# Reshaping a helical minibinder against a Lentzea DUF3558 protein

The starting design was a 63-residue helical minibinder, and its target was a DUF3558 domain-containing protein from Lentzea, possibly just one domain of it. Every structure and every effect on binding described here came from computation, with no experiment behind it.

Target sequence: MAFATVVSGCSAEVAGQANAPAESGLDLSKFADDPCRLFTGEELNSQDEFNTPKLKDTSQGPACFWDPKAMTRPAYLITFSTKETFEELKKKARKGETFRETMVAGHPAFVSNIGDGQGTCDTTISASGGDAVEVRITTNFRAEPEYPIACDLSEKLAGRVVEKLKA

Starting binder: SEEKLEELYKKVRETFKHLVKKLGLSLDEAYSELREVVLKKFGDEFSEEEIDKILDKVRKEFE

Computed backbone of the complex, before any changes:
């Protein structure tokens, strides 16, 4: 005749979410002597064959160039910019026809080209100490499937560069 | 020079193979499209006659 109501609240709130902040700036030191160690040609694009990667000393800093054997296929240039800062590069890039800011794996970045970004485009990623990594994809031939999507491909490759730097 | 012509021949052959085998262009389409690319990139180094001879040679290898 008596309902004893014990509402056993299952009201334990368990905060189970870990929200990691963005990591501090990318450390280039693992590959600073030779950015060609970042990728083999097969890792860059398994559909293509490449000539031997070429290490370059540029006015911006060390770079690597991957040149495809078929001249209409994408070429890749990755530059560690240690002599011009990410912010200086961004100011110059804003003046181009193609420019958008983005984040690449939690790091500030921008996608840019002096022209419309068809056939060639860069994604530039902020690194530690105001340095940057510039990732360029170029193809010379409009019928290649990569031609209209060079900017998207450069941004995707930039994400793979971040993975290599953090590994 | 003969060395530079041989290098161009190898690049043209690899590219022609890609256009036909992977992009599915006909031999006529691949010839025409590749001719335009080669003239643009290498027209200051090689004459049209030299370029056409290389393209003709490569095309015959795929017939």
């Amino acid at each position: 005749m008596a309902f004893a109501t014990v509402v056993s609240g299952c009201s334990a709130e368990v905060a189970g979410q870990a929200n990691a902040p963005a990591e501090s700036g990318l450390d280039l030191s693992k590959f600073a002597d030779d950015p060609c160690r970042l990728f083999t040609g097969e890792e860059l694009n398994s559909q293509d064959e490449f000539n031997t990667p070429k290490l370059k000393d540029t006015s911006q800093g060390p770079a690597c160039f991957w040149d495809p054997k078929a001249m209409t296929r994408p070429a890749y240039l990755i530059t560690f910019s240690t002599k011009e800062t990410f912010e200086e590069l961004k100011k110059k890039a804003r003046k181009g026809e193609t420019f958008r800011e983005t984040m690449v794996a939690g790091h500030p970045a921008f996608v840019s080209n002096i022209g419309d970004g068809q056939g060639t485009c860069d994604t530039t990623i902020s690194a530690s100490g105001g340095d940057a990594v510039e990732v360029r994809i170029t193809t010379n031939f409009r019928a290649e499937p990569e031609y209209p999507i060079a900017c998207d491909l450069s941004e995707k490759l930039a994400g793979r560069v971040v993975e290599k730097l953090k590994a | 020079s003969e060395e530079k012509l041989e290098e161009l021949y190898k690049k043209v052959r690899e590219t022609f193979k890609h256009l036909v085998k992977k992009l599915g262009l006909s031999l006529d389409e691949a010839y025409s499209e590749l001719r335009e690319v080669v003239l643009k990139k290498f027209g200051d180094e090689f004459s049209e006659e030299e370029i056409d001879k290389i393209l003709d040679k490569v095309r015959k290898e795929f017939e």

The binder lay with its first two helices against loops of the target. From helix 1, Thr15 packed on target Met71 and Thr72 and hydrogen-bonded to the Met71 backbone, while Leu19 rested on target Phe141. Binder His18 touched target Ala70, Arg73 and Glu144, hydrogen-bonding to the last. Binder Glu14 lay against target Lys69, but also near the like charge of target Glu49.

From helix 2, Glu33 and Val37 met the target's Phe141, and Val37, Val38 and Phe42 gathered around its Met71. Each design below altered the binder and was compared with the current lead, initially this starting design.

## Design 1: H18K

H18K was predicted to be unfavorable for binding the target. The lysine, on helix 1, made a salt bridge with target Glu144 and both packed on and hydrogen-bonded to target Thr72. However, it gave up the histidine's packing against Ala70, Arg73 and Glu144. The compact ring probably fitted this spot better than a long, flexible chain, even one of complementary charge. His18 stayed.

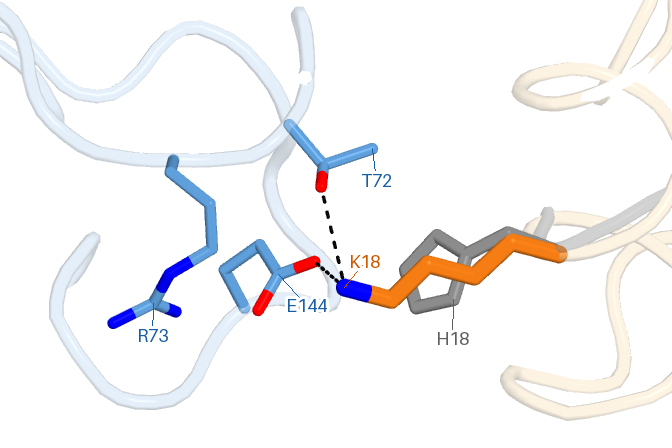
H18K near target Thr72, Arg73 and Glu144, with the old binder laid onto the new pose, the old side chain gray, the new one orange and target residues blue. These views use one predicted model apiece and draw its polar contacts as dashes; the description keeps to bonds found in a majority of the models.

## Design 2: K11E

Predicted binding with K11E held about level. Lys11, on helix 1, had only grazed target Lys69 and Met71. The glutamate packed on Met71, while binder Phe42 lost its packing on that same residue. Charge seemed to matter little at this edge of the site, and the change was not kept.

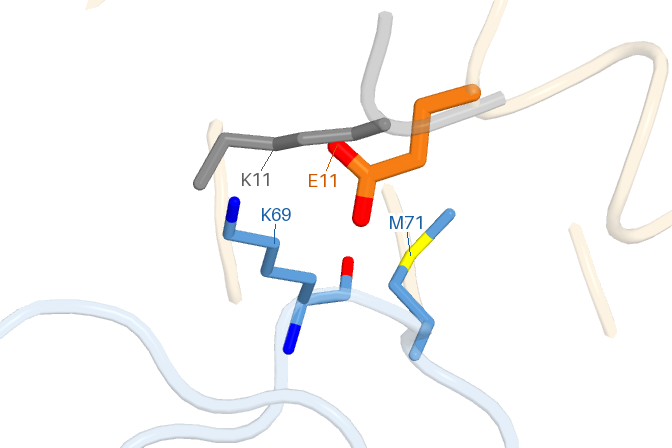
K11E with target Lys69 and Met71.

## Design 3: K40R

Binding to the target after K40R was predicted to improve. Lys40, on helix 2, had made no lasting contact, whereas the arginine hydrogen-bonded to target Asn140. Its longer reach and broad guanidinium group plausibly made that bond accessible. Binder Phe42 lost its packing on target Met71, evidently at a tolerable cost.

This became the current lead. In its model, binder Lys41 formed a salt bridge with target Asp67 and packed on Met71.

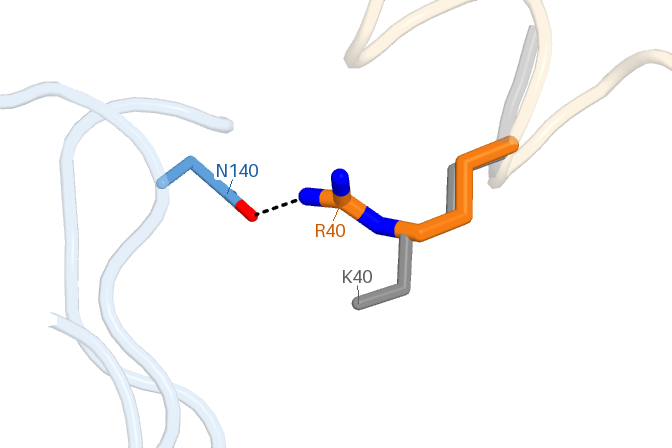
K40R and target Asn140, with the old binder laid onto the new pose.

## Design 4: E6K/S47T/R59Y

With E6K/S47T/R59Y, the modelled complex stayed about as strong as before. These positions lay in helix 1, a loop and helix 3, respectively, and none engaged the target steadily before or after. Such distance from the interface would explain why even a charge reversal could be absorbed. The current lead was retained.

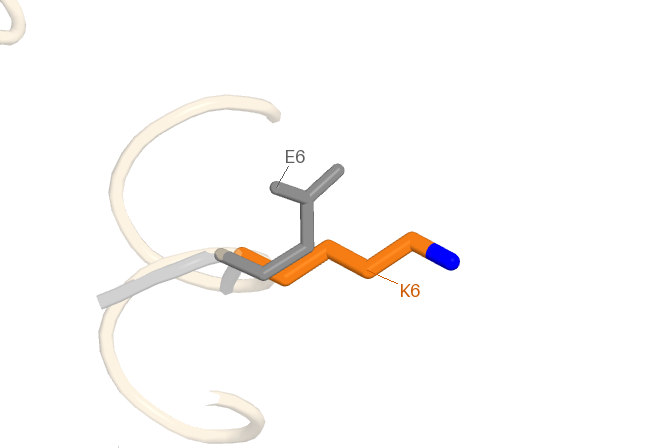
E6K, with no target residue close enough to be drawn.

## Design 5: H18S/L34Y/K41W

In binding terms, the H18S/L34Y/K41W variant was predicted to be severely impaired, and it could not be placed reliably on the target. In the current lead, His18 had contacted target Thr72 and Glu144, Leu34 had packed on target Phe141, and Lys41 had paired with target Asp67.

Serine probably fell short of the histidine's partners, tyrosine added bulk beside Phe141, and tryptophan could not make a salt bridge. Any of these might have been responsible, and all were discarded.

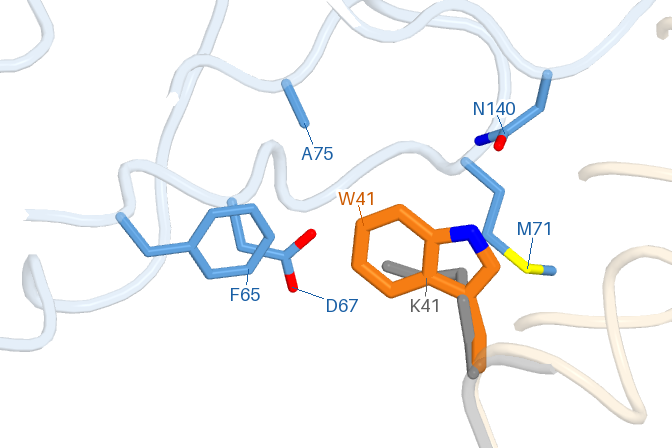
K41W with target Phe65, Asp67, Met71, Ala75 and Asn140, the variant laid onto the earlier design's pose.

## Design 6: V37T/K41R/F42W

After V37T/K41R/F42W, the binder was expected to bind far more loosely, and no trustworthy pose emerged. All three changes fell on helix 2. Threonine introduced a hydroxyl where Val37 had packed on target Asn140 and Phe141. Arginine kept the charge that Lys41 had offered target Asp67 but altered its geometry, and tryptophan enlarged Phe42, which had only brushed target Met71. Their effects could not be separated here, and none was kept.

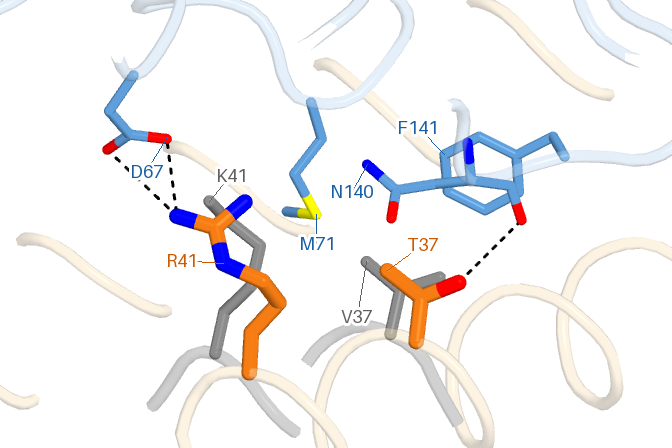
V37T and K41R with target Asp67, Met71, Asn140 and Phe141.

## Design 7: V37T

V37T alone was computed to be unfavorable for binding. Threonine, nearly the same shape as valine, still packed on target Asn140 and Phe141 and even added a hydrogen bond to the Asn140 backbone. That bond probably failed to repay the cost of burying a hydroxyl beside an aromatic ring. The loss was smaller than in design 6, suggesting that the other changes there had contributed. Val37 remained.

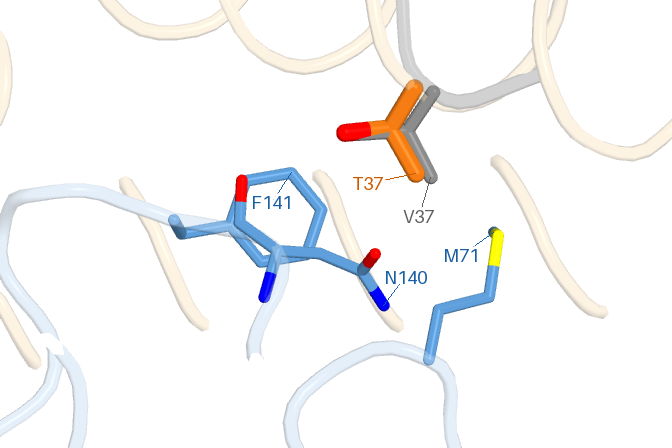
V37T with target Met71, Asn140 and Phe141.

## Design 8: H18F/V37L/K41N

Predicted binding with H18F/V37L/K41N worsened sharply, leaving no dependable pose. Phenylalanine retained a ring at position 18 but could not repeat the histidine's hydrogen bond to target Glu144. Leucine was larger and differently branched than the valine lying on target Phe141. Asparagine lacked the length and charge that Lys41 had brought to target Asp67. No single culprit could be identified, and the current lead stood.

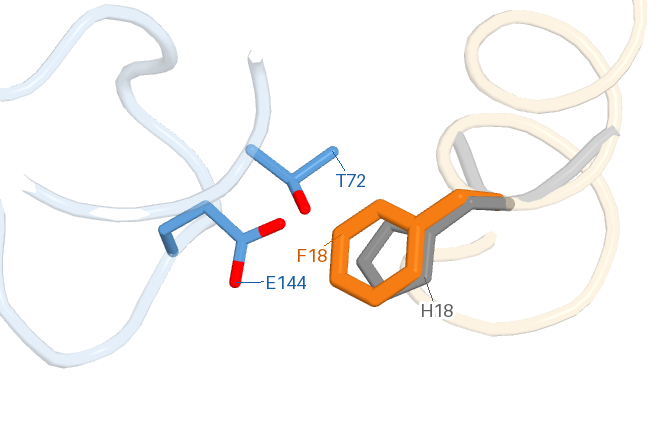
H18F with target Thr72 and Glu144, the variant laid onto the earlier design's pose.

## Design 9: E14K/L25A/R59Y

After E14K/L25A/R59Y, predicted binding to the target improved, although the altered residues' own contacts did not explain why. Positions 14 and 59 had no steady target partner in either model, and loop position 25 only skimmed target Ala143 as leucine or alanine. Elsewhere, binder Leu19 gained packing on target Thr72 and binder Leu34 on target Met71, while His18 lost its hydrogen bond to target Glu144.

The binder may have settled a little differently, perhaps helped by losing the negative charge that had started out near target Glu49. No change could be credited individually, and all three were carried into the new current lead.

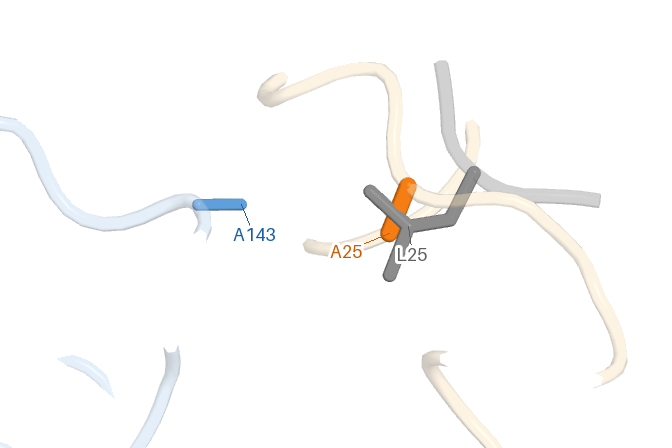
L25A beside target Ala143.

## Design 10: F42M

With F42M, the complex kept about the same predicted strength. Phe42, on helix 2, had been in only marginal contact with target Met71, and the methionine made no steady contact at all. The ring apparently contributed little to the interface by this stage. The change was not adopted.

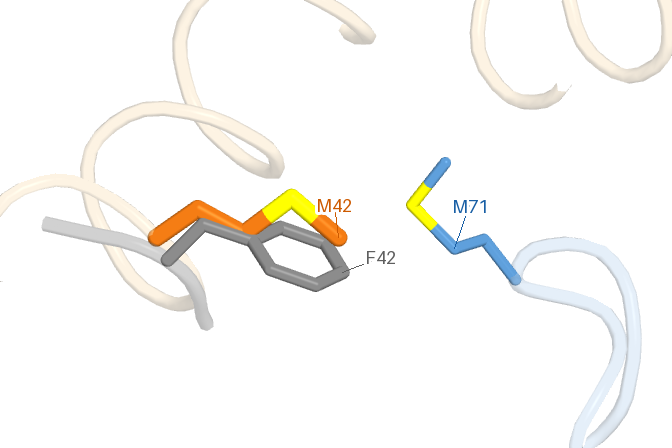
F42M near target Met71.

## Design 11: K11S/E33P/L34I

The K11S/E33P/L34I variant was greatly impaired in predicted binding. Ser11 grazed target Met71 much as the lysine had. Glu33 had packed on target Arg142, formed a salt bridge with it and hydrogen-bonded to its backbone; proline lost all of this and retained only the packing on Phe141. Ile34 also kept Phe141 but no longer reached Met71.

Binder Leu19 lost target Thr72 as well, though His18 regained its bond to target Glu144. Proline, which also tends to disrupt helices, was a plausible suspect but was not isolated. The set was dropped.

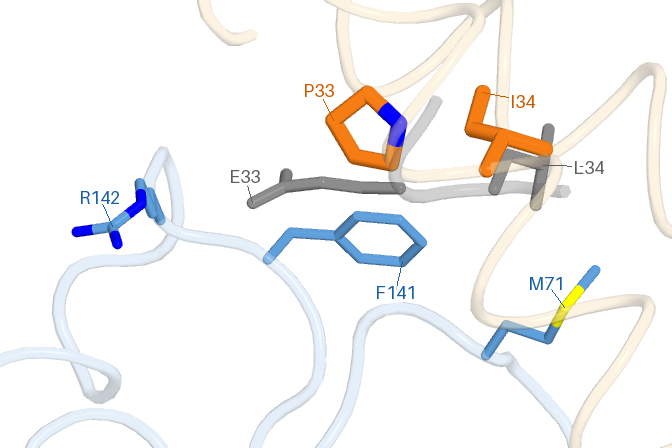
E33P and L34I with target Met71, Phe141 and Arg142.

## Design 12: L19I

After L19I, the binder was expected to bind more loosely. Leu19, on helix 1, had spanned target Thr72 and Phe141, whereas isoleucine touched only Phe141. The two side chains are equally large, but isoleucine branches nearer the backbone, which probably left it unable to bridge the two target loops. Leu19 was retained.

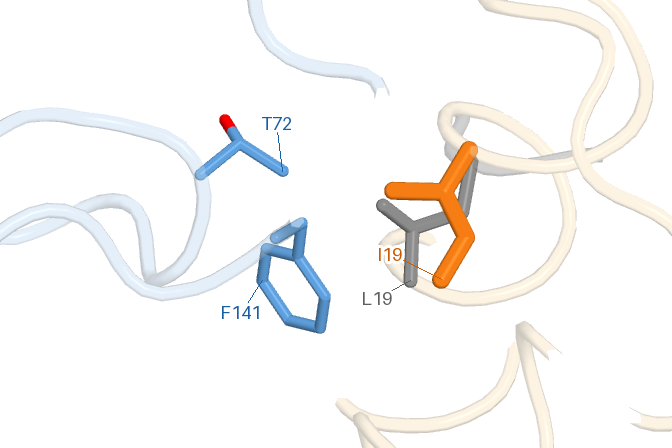
L19I with target Thr72 and Phe141.

## Design 13: E29P/E33D/R40K

E29P/E33D/R40K was predicted to be strongly unfavorable. Glu29 had lightly touched target Arg142 and Ala143, and the proline made a backbone hydrogen bond to Arg142. Asp33 preserved the glutamate's contacts, salt bridge included, and binder His18 recovered its bond to target Glu144. Lys40, however, lost the hydrogen bond to target Asn140.

Undoing the gain of design 3 probably accounted for part of the drop. Strain from the proline or the shorter acid may have added to it, though the contacts did not show this. The current lead stood.

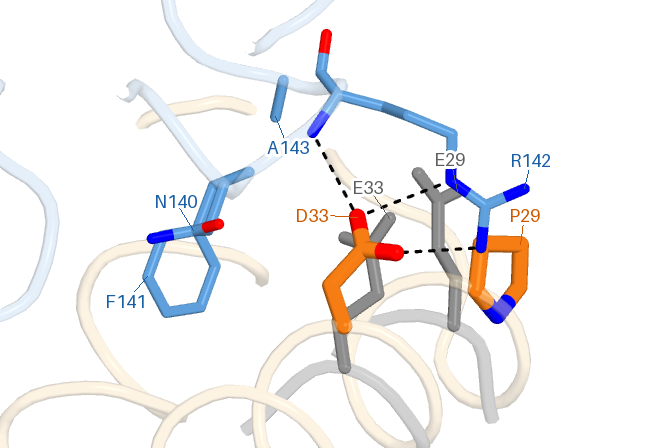
E33D and E29P with target Asn140, Phe141, Arg142 and Ala143.

## Design 14: V38D

Modelled binding with V38D worsened greatly, and no convincing pose was found. Val38 had no steady target contact in the current lead, so lost contacts could not explain this. It had, however, packed on target Met71 in the starting design. Aspartate probably put a charge into nonpolar surroundings, disturbing either that patch or the packing of helix 2. Val38 stayed.

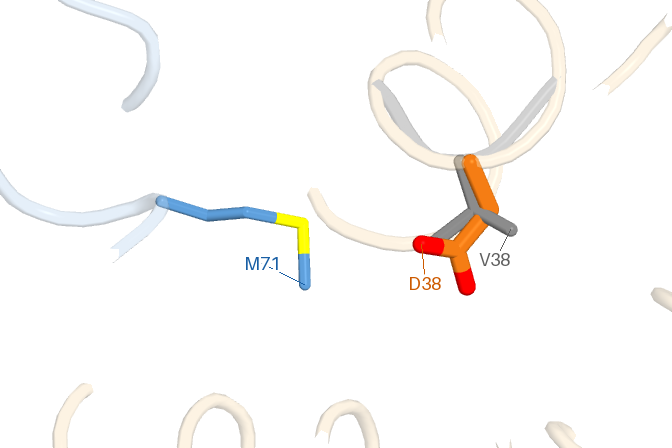
V38D near target Met71, the variant laid onto the earlier design's pose.

## Design 15: V37I/R40Y/K41R

Binding to the target after V37I/R40Y/K41R was predicted to fall steeply, with the pose left uncertain. Val37 had nestled among target Met71, Asn140 and Phe141, where isoleucine's extra carbon may have been too much. Tyrosine replaced the arginine that bonded to Asn140, and Arg41 reshaped the partner of target Asp67. K41R had also figured in design 6, but never appeared alone, so its share remained unknown. None was kept.

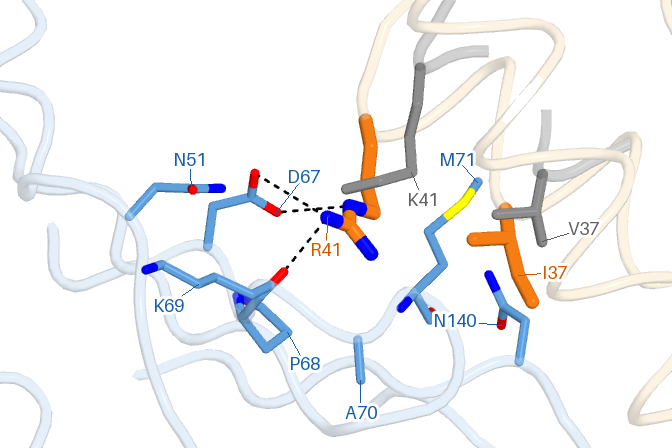
K41R and V37I with target Asn51, Asp67, Pro68, Lys69, Ala70, Met71 and Asn140.

## Design 16: T15I/L19F/R40A

With T15I/L19F/R40A, the predicted complex weakened markedly and had no reliable arrangement. Thr15 had packed on target Met71 and Phe141, and Leu19 on target Thr72 and Phe141, so enlarging both may have crowded helix 1 against the target. Alanine at position 40 also removed the side chain that bonded to target Asn140. The effects were not separable, and the changes were discarded.

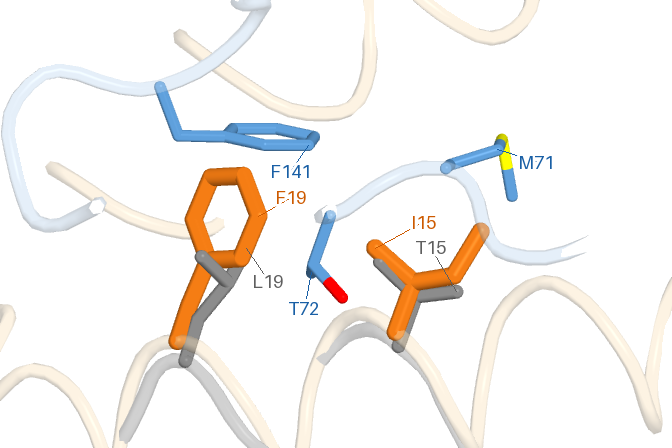
T15I and L19F with target Met71, Thr72 and Phe141, the variant laid onto the earlier design's pose.

## Design 17: V37N

For binding, the V37N variant was computed to be badly impaired, and it yielded no credible pose. Asparagine put a polar amide where valine had packed on target Met71, Asn140 and Phe141. Together with the milder loss from threonine, this suggested a need for both valine's nonpolar surface and its shape. The change was not kept.

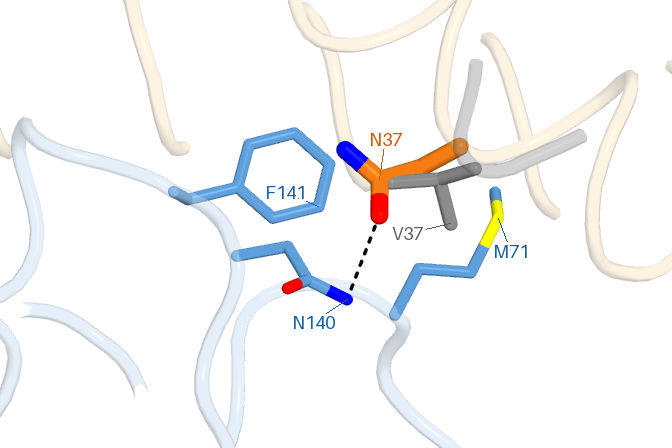
V37N with target Met71, Asn140 and Phe141.

## The final design

The best design overall was design 9, carrying E14K/L25A/K40R/R59Y relative to the start. It was predicted to bind far better than the starting design, and its interface was modelled with confidence.

Final binder: SEEKLEELYKKVRKTFKHLVKKLGASLDEAYSELREVVLRKFGDEFSEEEIDKILDKVYKEFE

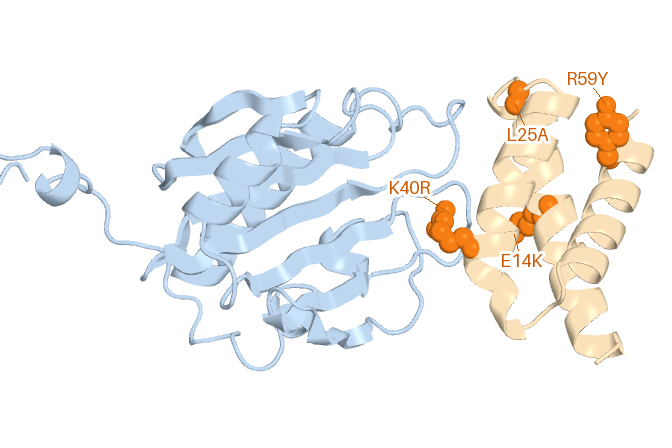
The whole final complex, with the target pale blue, the binder pale orange and side chains that differ from the start as orange spheres.

## What this target wants from a binder

The predictions favored a closely fitted, largely nonpolar surface around target Met71 and Phe141, supplied by binder Thr15, Leu19, Leu34 and Val37. The evidence was clearest for valine at 37 and for leucine at 19, which also reached target Thr72. At the rim, binder Leu23 packed on target Ala143 and Glu144, and His18 on Thr72. Histidine was preferred to lysine there, although its hydrogen bond to Glu144 appeared dispensable.

Around this center, the models favored long, charged side chains on helix 2: Glu33 for target Arg142, Arg40 for target Asn140 and Lys41 for target Asp67. Only the arginine's benefit was shown by a single change. Positions 11 and 42 each tolerated a substitution, as did 6, 47 and 59 together.

The predictions argued against polar residues at 37, aspartate at 38 and isoleucine at 19. Less certainly, since these came only in combinations, they argued against proline in helix 2 and extra bulk around Met71 and Phe141. A new hydrogen bond or salt bridge did not improve predicted binding when it displaced good packing or brought polarity into the center.